# Mutating an antibody Fv against a gamma-glutamylcyclotransferase AIG2-like domain

This site asks a binder to cover hydrophobic patches, pair with exposed backbone and accommodate acidic and basic side chains lying close together. It belongs to a gamma-glutamylcyclotransferase AIG2-like domain-containing protein from Candidatus Pelagibacteraceae. Every structure and effect here comes from a computed prediction of the interface, and none from measurement.

Target sequence: MIKALFVYGSLQPGAENEKYLKHIKGSWKEGYVLGNLVTEGWGSKIGFPVIRLNNKGDQIKGWLLESDELDRNWKMLDEFEGEEYKRSVTDIYLKDGSKQLAYIYELNE

Starting Fv: VH: QVQLVQSGAELKKPGASVKLSCKASGYTFTDDDISWVKQATGQGLEWIGEIDPDDGGTYYNEKFKGRATLTADKSTSTAYMELRSLRSEDSAVYFCARMDPLFYFDIWGTGTTVTVSS VL: DIQMTQSPSSLSASVGDRVTITCKASDHVFNQLAWYQQKPGQAPRLLISGASKLETGVPSRFSGSGTGKDYTLTISSLQPEDFATYYCQQNILVPKTFGGGTKVEIK

Modelled complex:
């Protein structure tokens, strides 16, 4: 069972919408995901990044949240991200050279 | 008062190595990443890489990978950068900088001048 | 990699002038852009994060704007202490990259 979420936009620590994750007990690690930033989605129109996953894409920085509490928060997070995003699974590349599977919100095509 | 204090100027010959230090004070050293930035004379700023002092994890600019090594010592709150196989184009001021959670450099070190000449 | 192109590379201005510096990215940086000020012999100082957020202690005459690939730093009324070199920096992709700098000189 995957108990991790990677955030690369407004949900990041210190970003505009961090409050939606601040109540979740867990650990945070810096990482990157492979993909391409796109101009589509409500977030890209107002300056928030939207990714299309691509194993041959760019290295896009963000934060990995690991938490047992994510299971009871997915509905709220899915509603916050809305219909322009979908929750997918991908590899996150960590600074220690390891990689870890996590959920991510990417462009819903 | 948050500070990053860097080691003094270095004069080196081509082919040598240099290890620069960056001592942090006024905050919890392991809470924030440290980046290293090069500024050569007459040129702008170039990111070398960053280290997480808590676990020693690093990202490098590919241009410096293989020649630069970043380390950190939690017991002395000190970050280090070693640059090997020095050349004249490595002559520069090297800064360390603290990263905030959105990866901006909010506190900069004093800079260390490295001069490489035969 | 994202290249950051600043213009102009240098400018001369008088105290009280309005100064505008531009930064163009080779790809979208989604407002993950900083502006730094550097005076001779000193370390850079973070002025603006997130394209437009003024950092604590930075005078309100500094402002940042832009979206996508095109960003600006504006000094509304130049002061003697503002003569410096200004750098933009993107931090959405690895590696982080800086613009080439804009030197602001007194006329």
């Amino acid at each position: 069972m995957i108990k991790a979420l990677f955030v690369y936009g407004s949900l990041q620590p210190g970003a505009e919408n961090e409050k939606y994750l601040k109540h979740i007990k867990g650990s945070w690690k810096e990482g990157y995901v492979l993909g391409n930033l796109v101009t589509e989605g409500w977030g890209s129109k107002i300056g928030f990044p939207v990714i299309r996953l691509n194993n041959k894409g760019d290295q896009i920085k963000g934060w990995l949240l690991e938490s047992d509490e994510l299971d009871r928060n997915w509905k709220m997070l899915d509603e916050f991200e809305g219909e322009e995003y979908k929750r997918s699974v991908t590899d996150i590349y960590l600074k220690d050279g390891s990689k870890q599977l996590a959920y991510i919100y990417e462009l819903n095509e | 008062q948050v500070q990053l204090v860097q080691s003094g100027a270095e004069l080196k010959k081509p082919g040598a190595s240099v290890k620069l230090s960056c001592k942090a004070s006024g905050y919890t050293f392991t809470d924030d990443d440290i980046s290293w930035v090069k500024q050569a004379t007459g040129q702008g700023l170039e990111w070398i890489g960053e280290i997480d002092p808590d676990d020693g994890g690093t990202y490098y600019n590919e241009k410096f990978k293989g020649r630069a090594t970043l380390t950190a010592d939690k017991s002395t709150s000190t970050a280090y950068m070693e640059l090997r196989s020095l050349r004249s184009e490595d002559s520069a001021v090297y800064f360390c900088a603290r990263m905030d959670p959105l990866f901006y450099f909010d506190i900069w070190g004093t800079g260390t001048t490295v001069t490489v000449s035969s | 990699d994202i290249q950051m192109t600043q213009s102009p590379s240098s400018l001369s201005a008088s105290v009280g002038d309005r100064v505008t510096i531009t930064c163009k990215a080779s790809d979208h940086v989604f407002n993950q852009l900083a502006w730094y000020q550097q005076k001779p012999g000193q370390a850079p100082r973070l002025l603006i994060s997130g394209a437009s957020k003024l950092e604590t202690g930075v005078p309100s005459r500094f402002s940042g704007s832009g979206t996508g690939k095109d960003y600006t730093l504006t000094i509304s009324s130049l002061q003697p202490e503002d003569f410096a070199t200004y750098y933009c920096q993107q931090n959405i992709l690895v590696p982080k990259t800086f613009g080439g700098g804009t030197k602001v000189e007194i006329k």

Binder residues carry H: or L: for the heavy or light chain, numbered sequentially along each, and target residues have no prefix. Each candidate is made from the incumbent, the best design so far.

## H:P101K/H:F103Y

In CDR-H3, H:Pro101 rests against Pro13 and hydrogen-bonds through its backbone to Trp63, while H:Phe103 contacts Glu30, Lys61, Gly62 and Trp63. Think of this pair as a predicted downgrade to binding, leaving the starting Fv as the incumbent.

H:Lys101 keeps the proline's contacts and adds packing against Trp63. H:Tyr103 hydrogen-bonds to Trp63 and the Gly62 backbone. These contacts do not explain the decline, and neither mutation can be blamed alone.

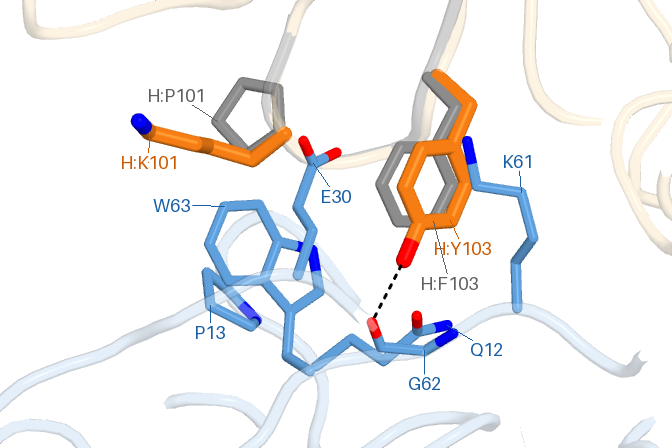
H:P101K/H:F103Y, with old side chains gray, new ones orange and target residues, including Pro13, Gly62 and Trp63, blue. Each close-up shows one of several predicted models, with close polar atoms joined by dashes; only those that persist from model to model count as bonds in the text.

## H:L102I/L:F30L

H:Leu102 in CDR-H3 lies against the loop residues Gln12, Gly14 and Ala15, and L:Phe30 in CDR-L1 covers Leu37, Phe48 and Pro49. Binding-wise, the candidate is predicted to be severely impaired, and it is dropped.

No reliable bound structure emerges. Isoleucine branches nearer the backbone and leucine lacks the flat ring, so either patch could be disturbed.

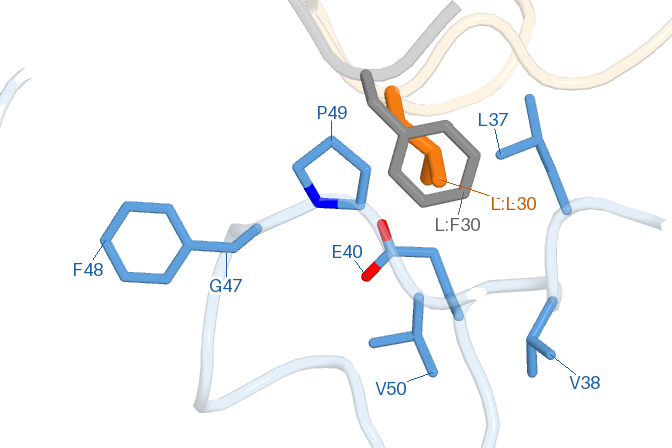
L:F30L near Leu37, Phe48 and Pro49.

## H:T58L/H:L102W

H:Thr58 in CDR-H2 pairs backbone to backbone with Lys95, and H:Leu102 meets the loop around Gly14. In this candidate, the binder's modelled hold on the target is far weaker, so the incumbent stays.

The complex is too uncertain to read contacts from. Tryptophan may be too bulky for the loop, although H:T58L could also contribute.

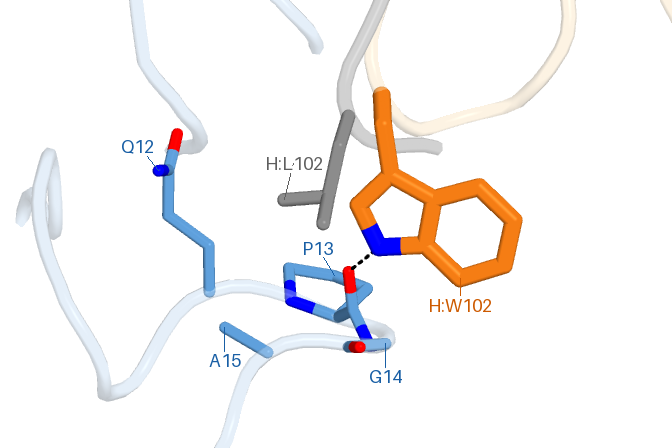
H:L102W beside Gln12, Pro13, Gly14 and Ala15.

## L:F30L

The L:Phe30 ring over Leu37, Phe48 and Pro49 is now the only side chain replaced. L:F30L is a predicted loss for binding and is not kept.

Leucine reaches Leu37 and Pro49 but misses Phe48, a contact that may matter in this background. The decline is milder than with H:L102I included, suggesting that the isoleucine does harm of its own.

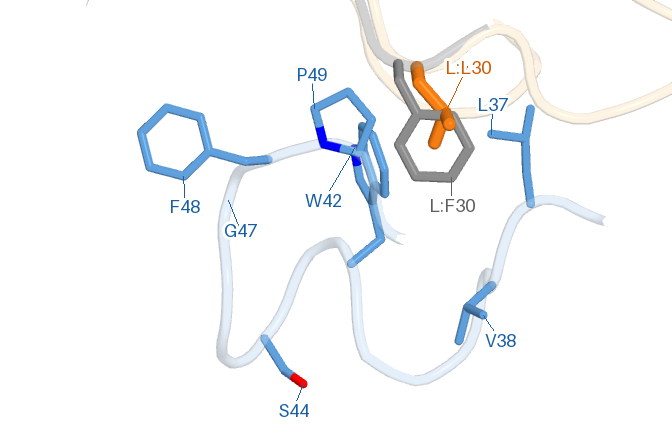
L:F30L with Leu37, Ser44, Phe48 and Pro49.

## H:D52S/L:Q32E

H:Asp52 in CDR-H2 only grazes Lys95, and L:Gln32 in CDR-L1 sits at the fringe of Tyr8, Gln12 and Pro49. With these mutations, the computed interaction is essentially undisturbed, and the incumbent remains.

H:Ser52 hydrogen-bonds to Lys95, while L:Glu32 finds no lasting partner. Both may be inconsequential, or a gain may cancel a loss.

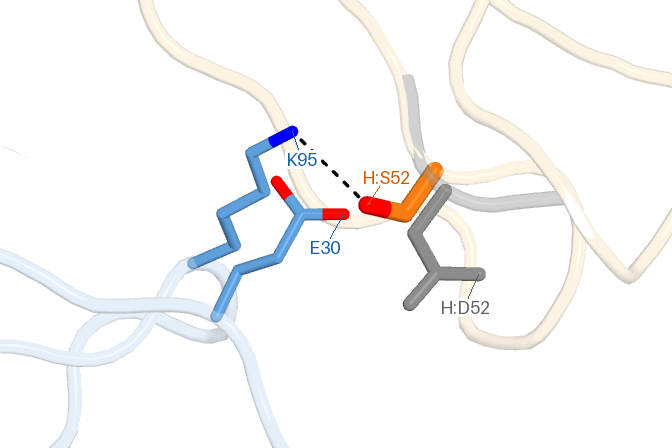
H:D52S near Glu30 and Lys95.

## L:N31H/L:L93Y

L:Asn31 in CDR-L1 has no consistent target contact, and L:Leu93 in CDR-L3 leans on Asp58 and Ile60. Think of this pair as about neutral for predicted binding, with neither mutation carried forward.

L:His31 meets Gly47, L:Tyr93 adds Leu37 to the leucine's contacts, and nearby L:Ile92 picks up Pro49. Touching more of the target brings no evident benefit here.

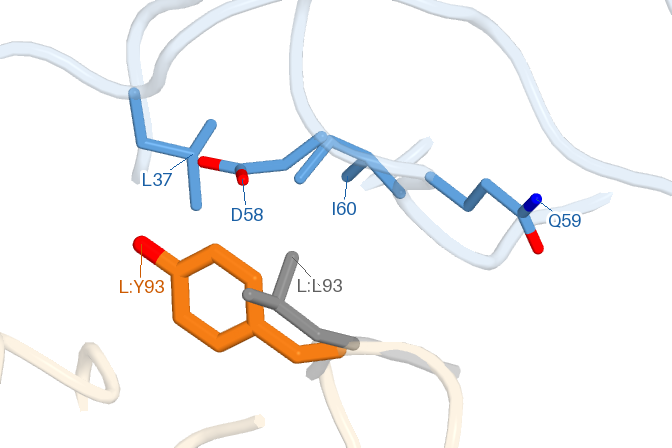
L:L93Y among Leu37, Asp58, Gln59 and Ile60.

## L:L93Y

This candidate changes only L:Leu93, the neighbour of Asp58 and Ile60. Binding-wise, it is predicted to be roughly unchanged, and the incumbent stands.

Tyrosine again keeps those contacts and reaches Leu37. The position seems to have room for a ring without needing one, and the comparison suggests that L:N31H adds little.

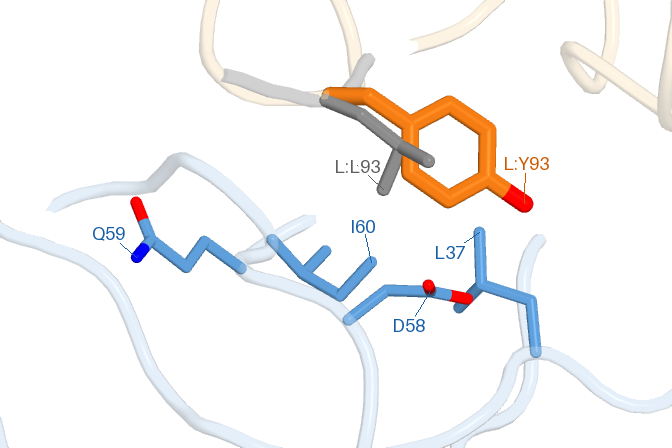
L:L93Y beside Leu37, Asp58 and Ile60.

## L:I92M

L:Ile92 in CDR-L3 sits against Leu37. With methionine there, the binder's expected hold is about the same, so isoleucine stays.

The longer chain spans Leu37 and Pro49. The cost of ordering a flexible methionine may offset its extra reach.

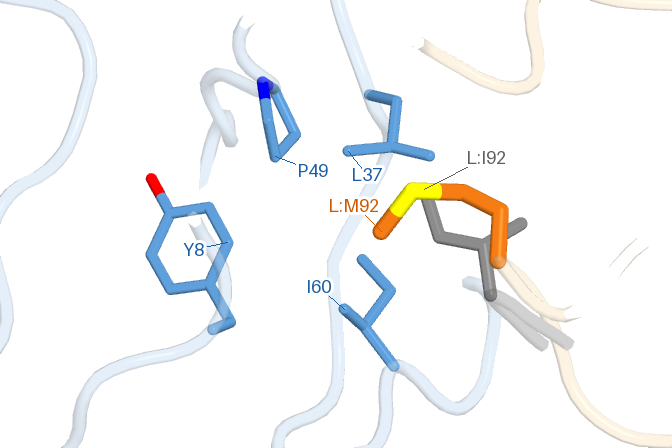
L:I92M with Tyr8, Leu37, Pro49 and Ile60.

## H:Y59S/L:I92E

H:Tyr59 in CDR-H2 nestles among Tyr32, Leu94 and Lys95 and hydrogen-bonds to the Tyr93 backbone, while L:Ile92 touches Leu37. Due to these mutations, the predicted interaction is badly undermined, and the candidate is set aside.

The binder can no longer be placed with confidence. Removing a well-packed ring and putting a carboxylate beside a leucine are both plausible causes, which this pair cannot separate.

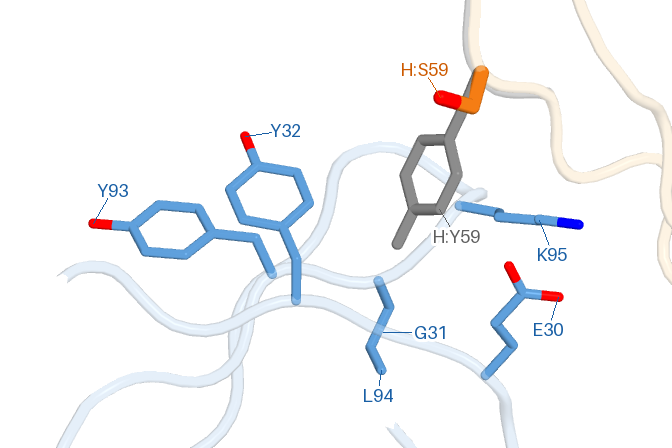
H:Y59S laid onto the incumbent's pose, near Tyr32, Tyr93, Leu94 and Lys95.

## H:P101K/L:K96F

H:Pro101 contacts Pro13 and Trp63, and L:Lys96 in CDR-L3 holds a positive charge close to Lys61. Think of this pair as an upgrade to modelled binding. It becomes the incumbent.

H:Lys101 retains the backbone hydrogen bond to Trp63 and lies against that residue, while L:Phe96 packs against Lys61. Trading repulsion for packing is a likely explanation, especially as H:P101K fares poorly with H:F103Y, but neither mutation is tested alone.

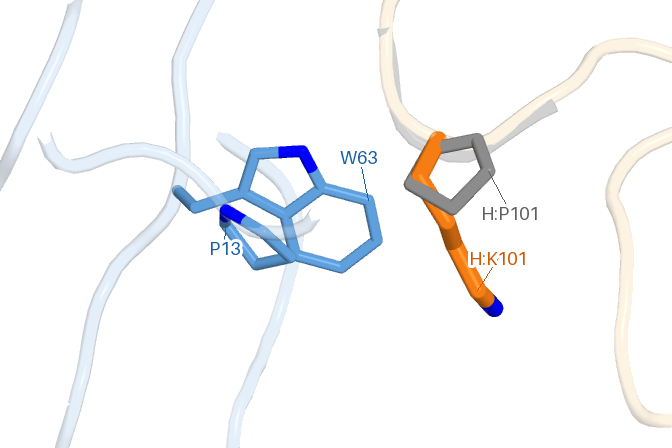
H:P101K beside Pro13 and Trp63.

## H:D33S

H:Asp33 in CDR-H1 forms a salt bridge with Lys95 but also lies near the like-charged Glu30. Binding-wise, the H:D33S candidate is predicted to be improved, and it takes over as the incumbent.

Serine hydrogen-bonds to both Glu30 and Lys95. A neutral hydroxyl can donate and accept, which probably suits this mixed pair better than a charge that attracts one and repels the other.

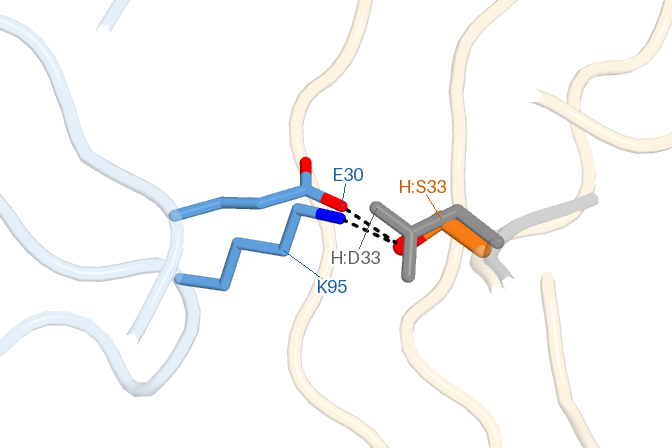
H:D33S with Glu30 and Lys95.

## H:D52S/L:Q32R

H:Asp52 still scarcely reaches Lys95, and L:Gln32 only brushes Tyr8, Gln12 and Pro49. In this candidate, the binder's computed hold is stronger, and both mutations join the incumbent.

H:Ser52 hydrogen-bonds to Lys95, L:Arg32 hydrogen-bonds to the Tyr8 backbone, and L:Phe30 gains contact with Ser44. Arginine offers reach and donor groups that glutamate lacks, which may explain the contrast with H:D52S/L:Q32E. The background has changed too, so the credit stays with the pair.

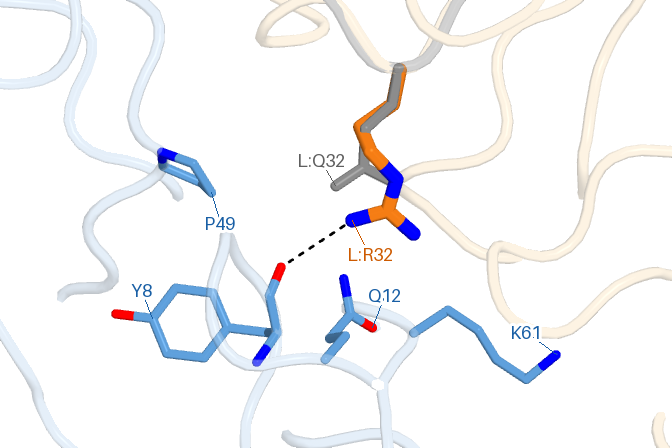
L:Q32R near Tyr8, Gln12, Pro49 and Lys61.

## H:L102F

H:Leu102 fits against Gln12, Gly14 and Ala15. H:L102F is a large loss for predicted binding, and leucine is retained.

Phenylalanine keeps Gly14 and Ala15 but loses Gln12, and neighbouring H:Lys101 loses contact with Pro13. Together with the candidates carrying isoleucine and tryptophan, this suggests that the loop selects for leucine's shape beyond simple hydrophobicity.

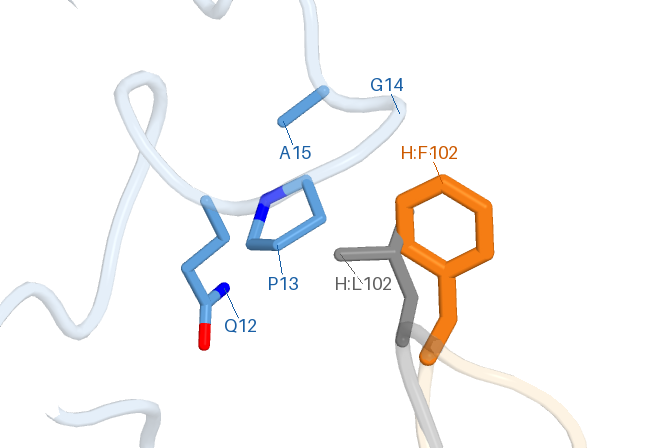
H:L102F beside Gln12, Pro13, Gly14 and Ala15.

## L:P95N

L:Pro95 in CDR-L3 makes no persistent contact with the target. Due to L:P95N, the modelled interaction is reinforced, and the candidate becomes the incumbent.

Asparagine has no steady target partner either. L:Val94 gains packing against Tyr32 and Gln59, while H:Tyr59 loses a contact with Lys61 and L:Asp27 comes near the like-charged Asp58. Removing proline may let the loop settle differently, but these mixed changes give no clear explanation.

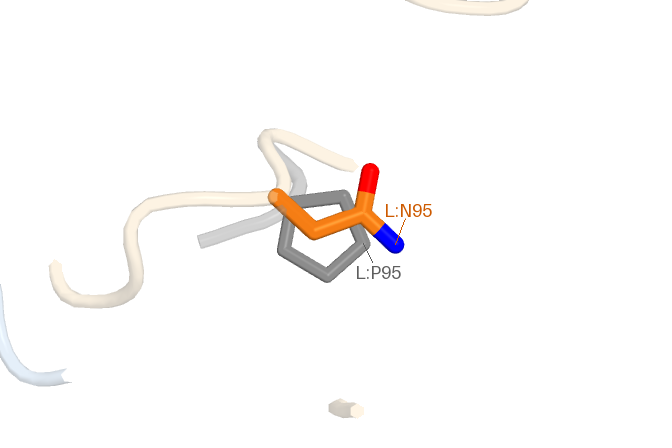
L:P95N, with no target residue close enough to be drawn.

## L:F30L in the updated background

L:Phe30 now covers Leu37, Ser44, Phe48 and Pro49. Think of L:F30L here as roughly neutral for predicted binding, so the incumbent keeps phenylalanine.

Leucine again touches only Leu37 and Pro49, yet the earlier penalty is absent. Improvements elsewhere may make the ring's extra contacts dispensable.

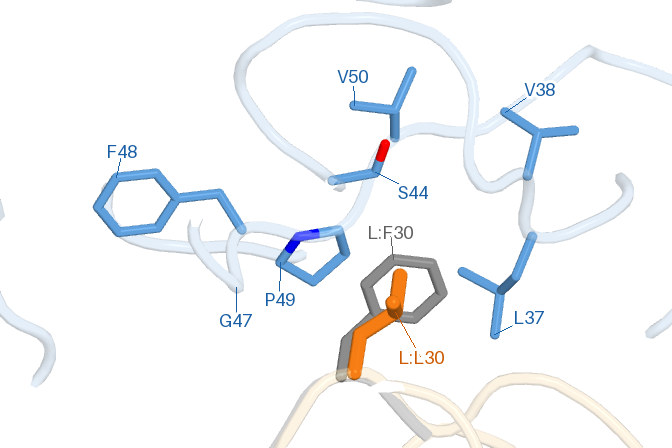
L:F30L near Leu37, Ser44, Phe48 and Pro49.

## The resulting design and what the target favors

The best design carries H:D33S/H:D52S/H:P101K/L:Q32R/L:P95N/L:K96F. Its predicted binding is far better than that of the starting Fv, and its interface is modelled with confidence.

Final Fv: VH: QVQLVQSGAELKKPGASVKLSCKASGYTFTDDSISWVKQATGQGLEWIGEISPDDGGTYYNEKFKGRATLTADKSTSTAYMELRSLRSEDSAVYFCARMDKLFYFDIWGTGTTVTVSS VL: DIQMTQSPSSLSASVGDRVTITCKASDHVFNRLAWYQQKPGQAPRLLISGASKLETGVPSRFSGSGTGKDYTLTISSLQPEDFATYYCQQNILVNFTFGGGTKVEIK

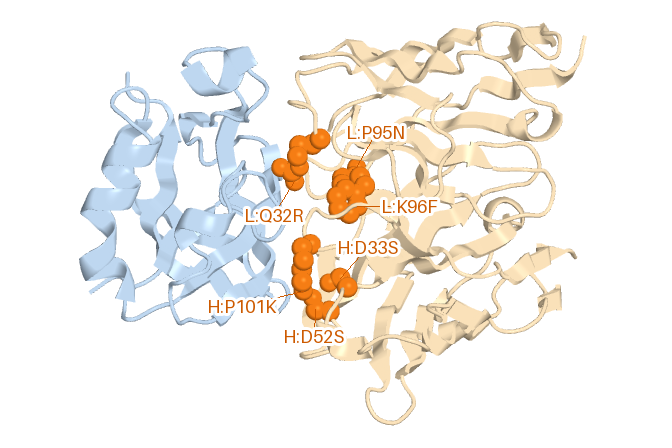
The whole final complex, with the target pale blue, the binder pale orange and side chains that differ from the start as orange spheres.

The predictions favor neutral partners at several positions facing the target's clustered charges. Serine suits H:33, between Glu30 and Lys95. H:Ser52 with L:Arg32, and L:Phe96 with H:Lys101, are supported as pairs, which supply hydrogen bonds to Lys95 and the Tyr8 backbone and packing against Lys61 and Trp63. Charge still has a place, since H:Glu50, never varied, bridges Lys61 and Lys95.

For packing, the clearest preference is leucine at H:102. H:Tyr59 and H:Phe103 make broad contacts and appear worth keeping, though both are changed only in pairs. Backbone hydrogen bonds from H:Thr58, L:Ile92 and L:Val94 also support the modelled interface, and asparagine is favored over proline at L:95. There is latitude for methionine at L:92, tyrosine at L:93 and, in the improved background, leucine at L:30.

The predictions argue against an aromatic or beta-branched residue at H:102 and an acid at H:33. More tentatively, they disfavor a positive charge at L:96, a carboxylate at L:92 and a small side chain at H:59.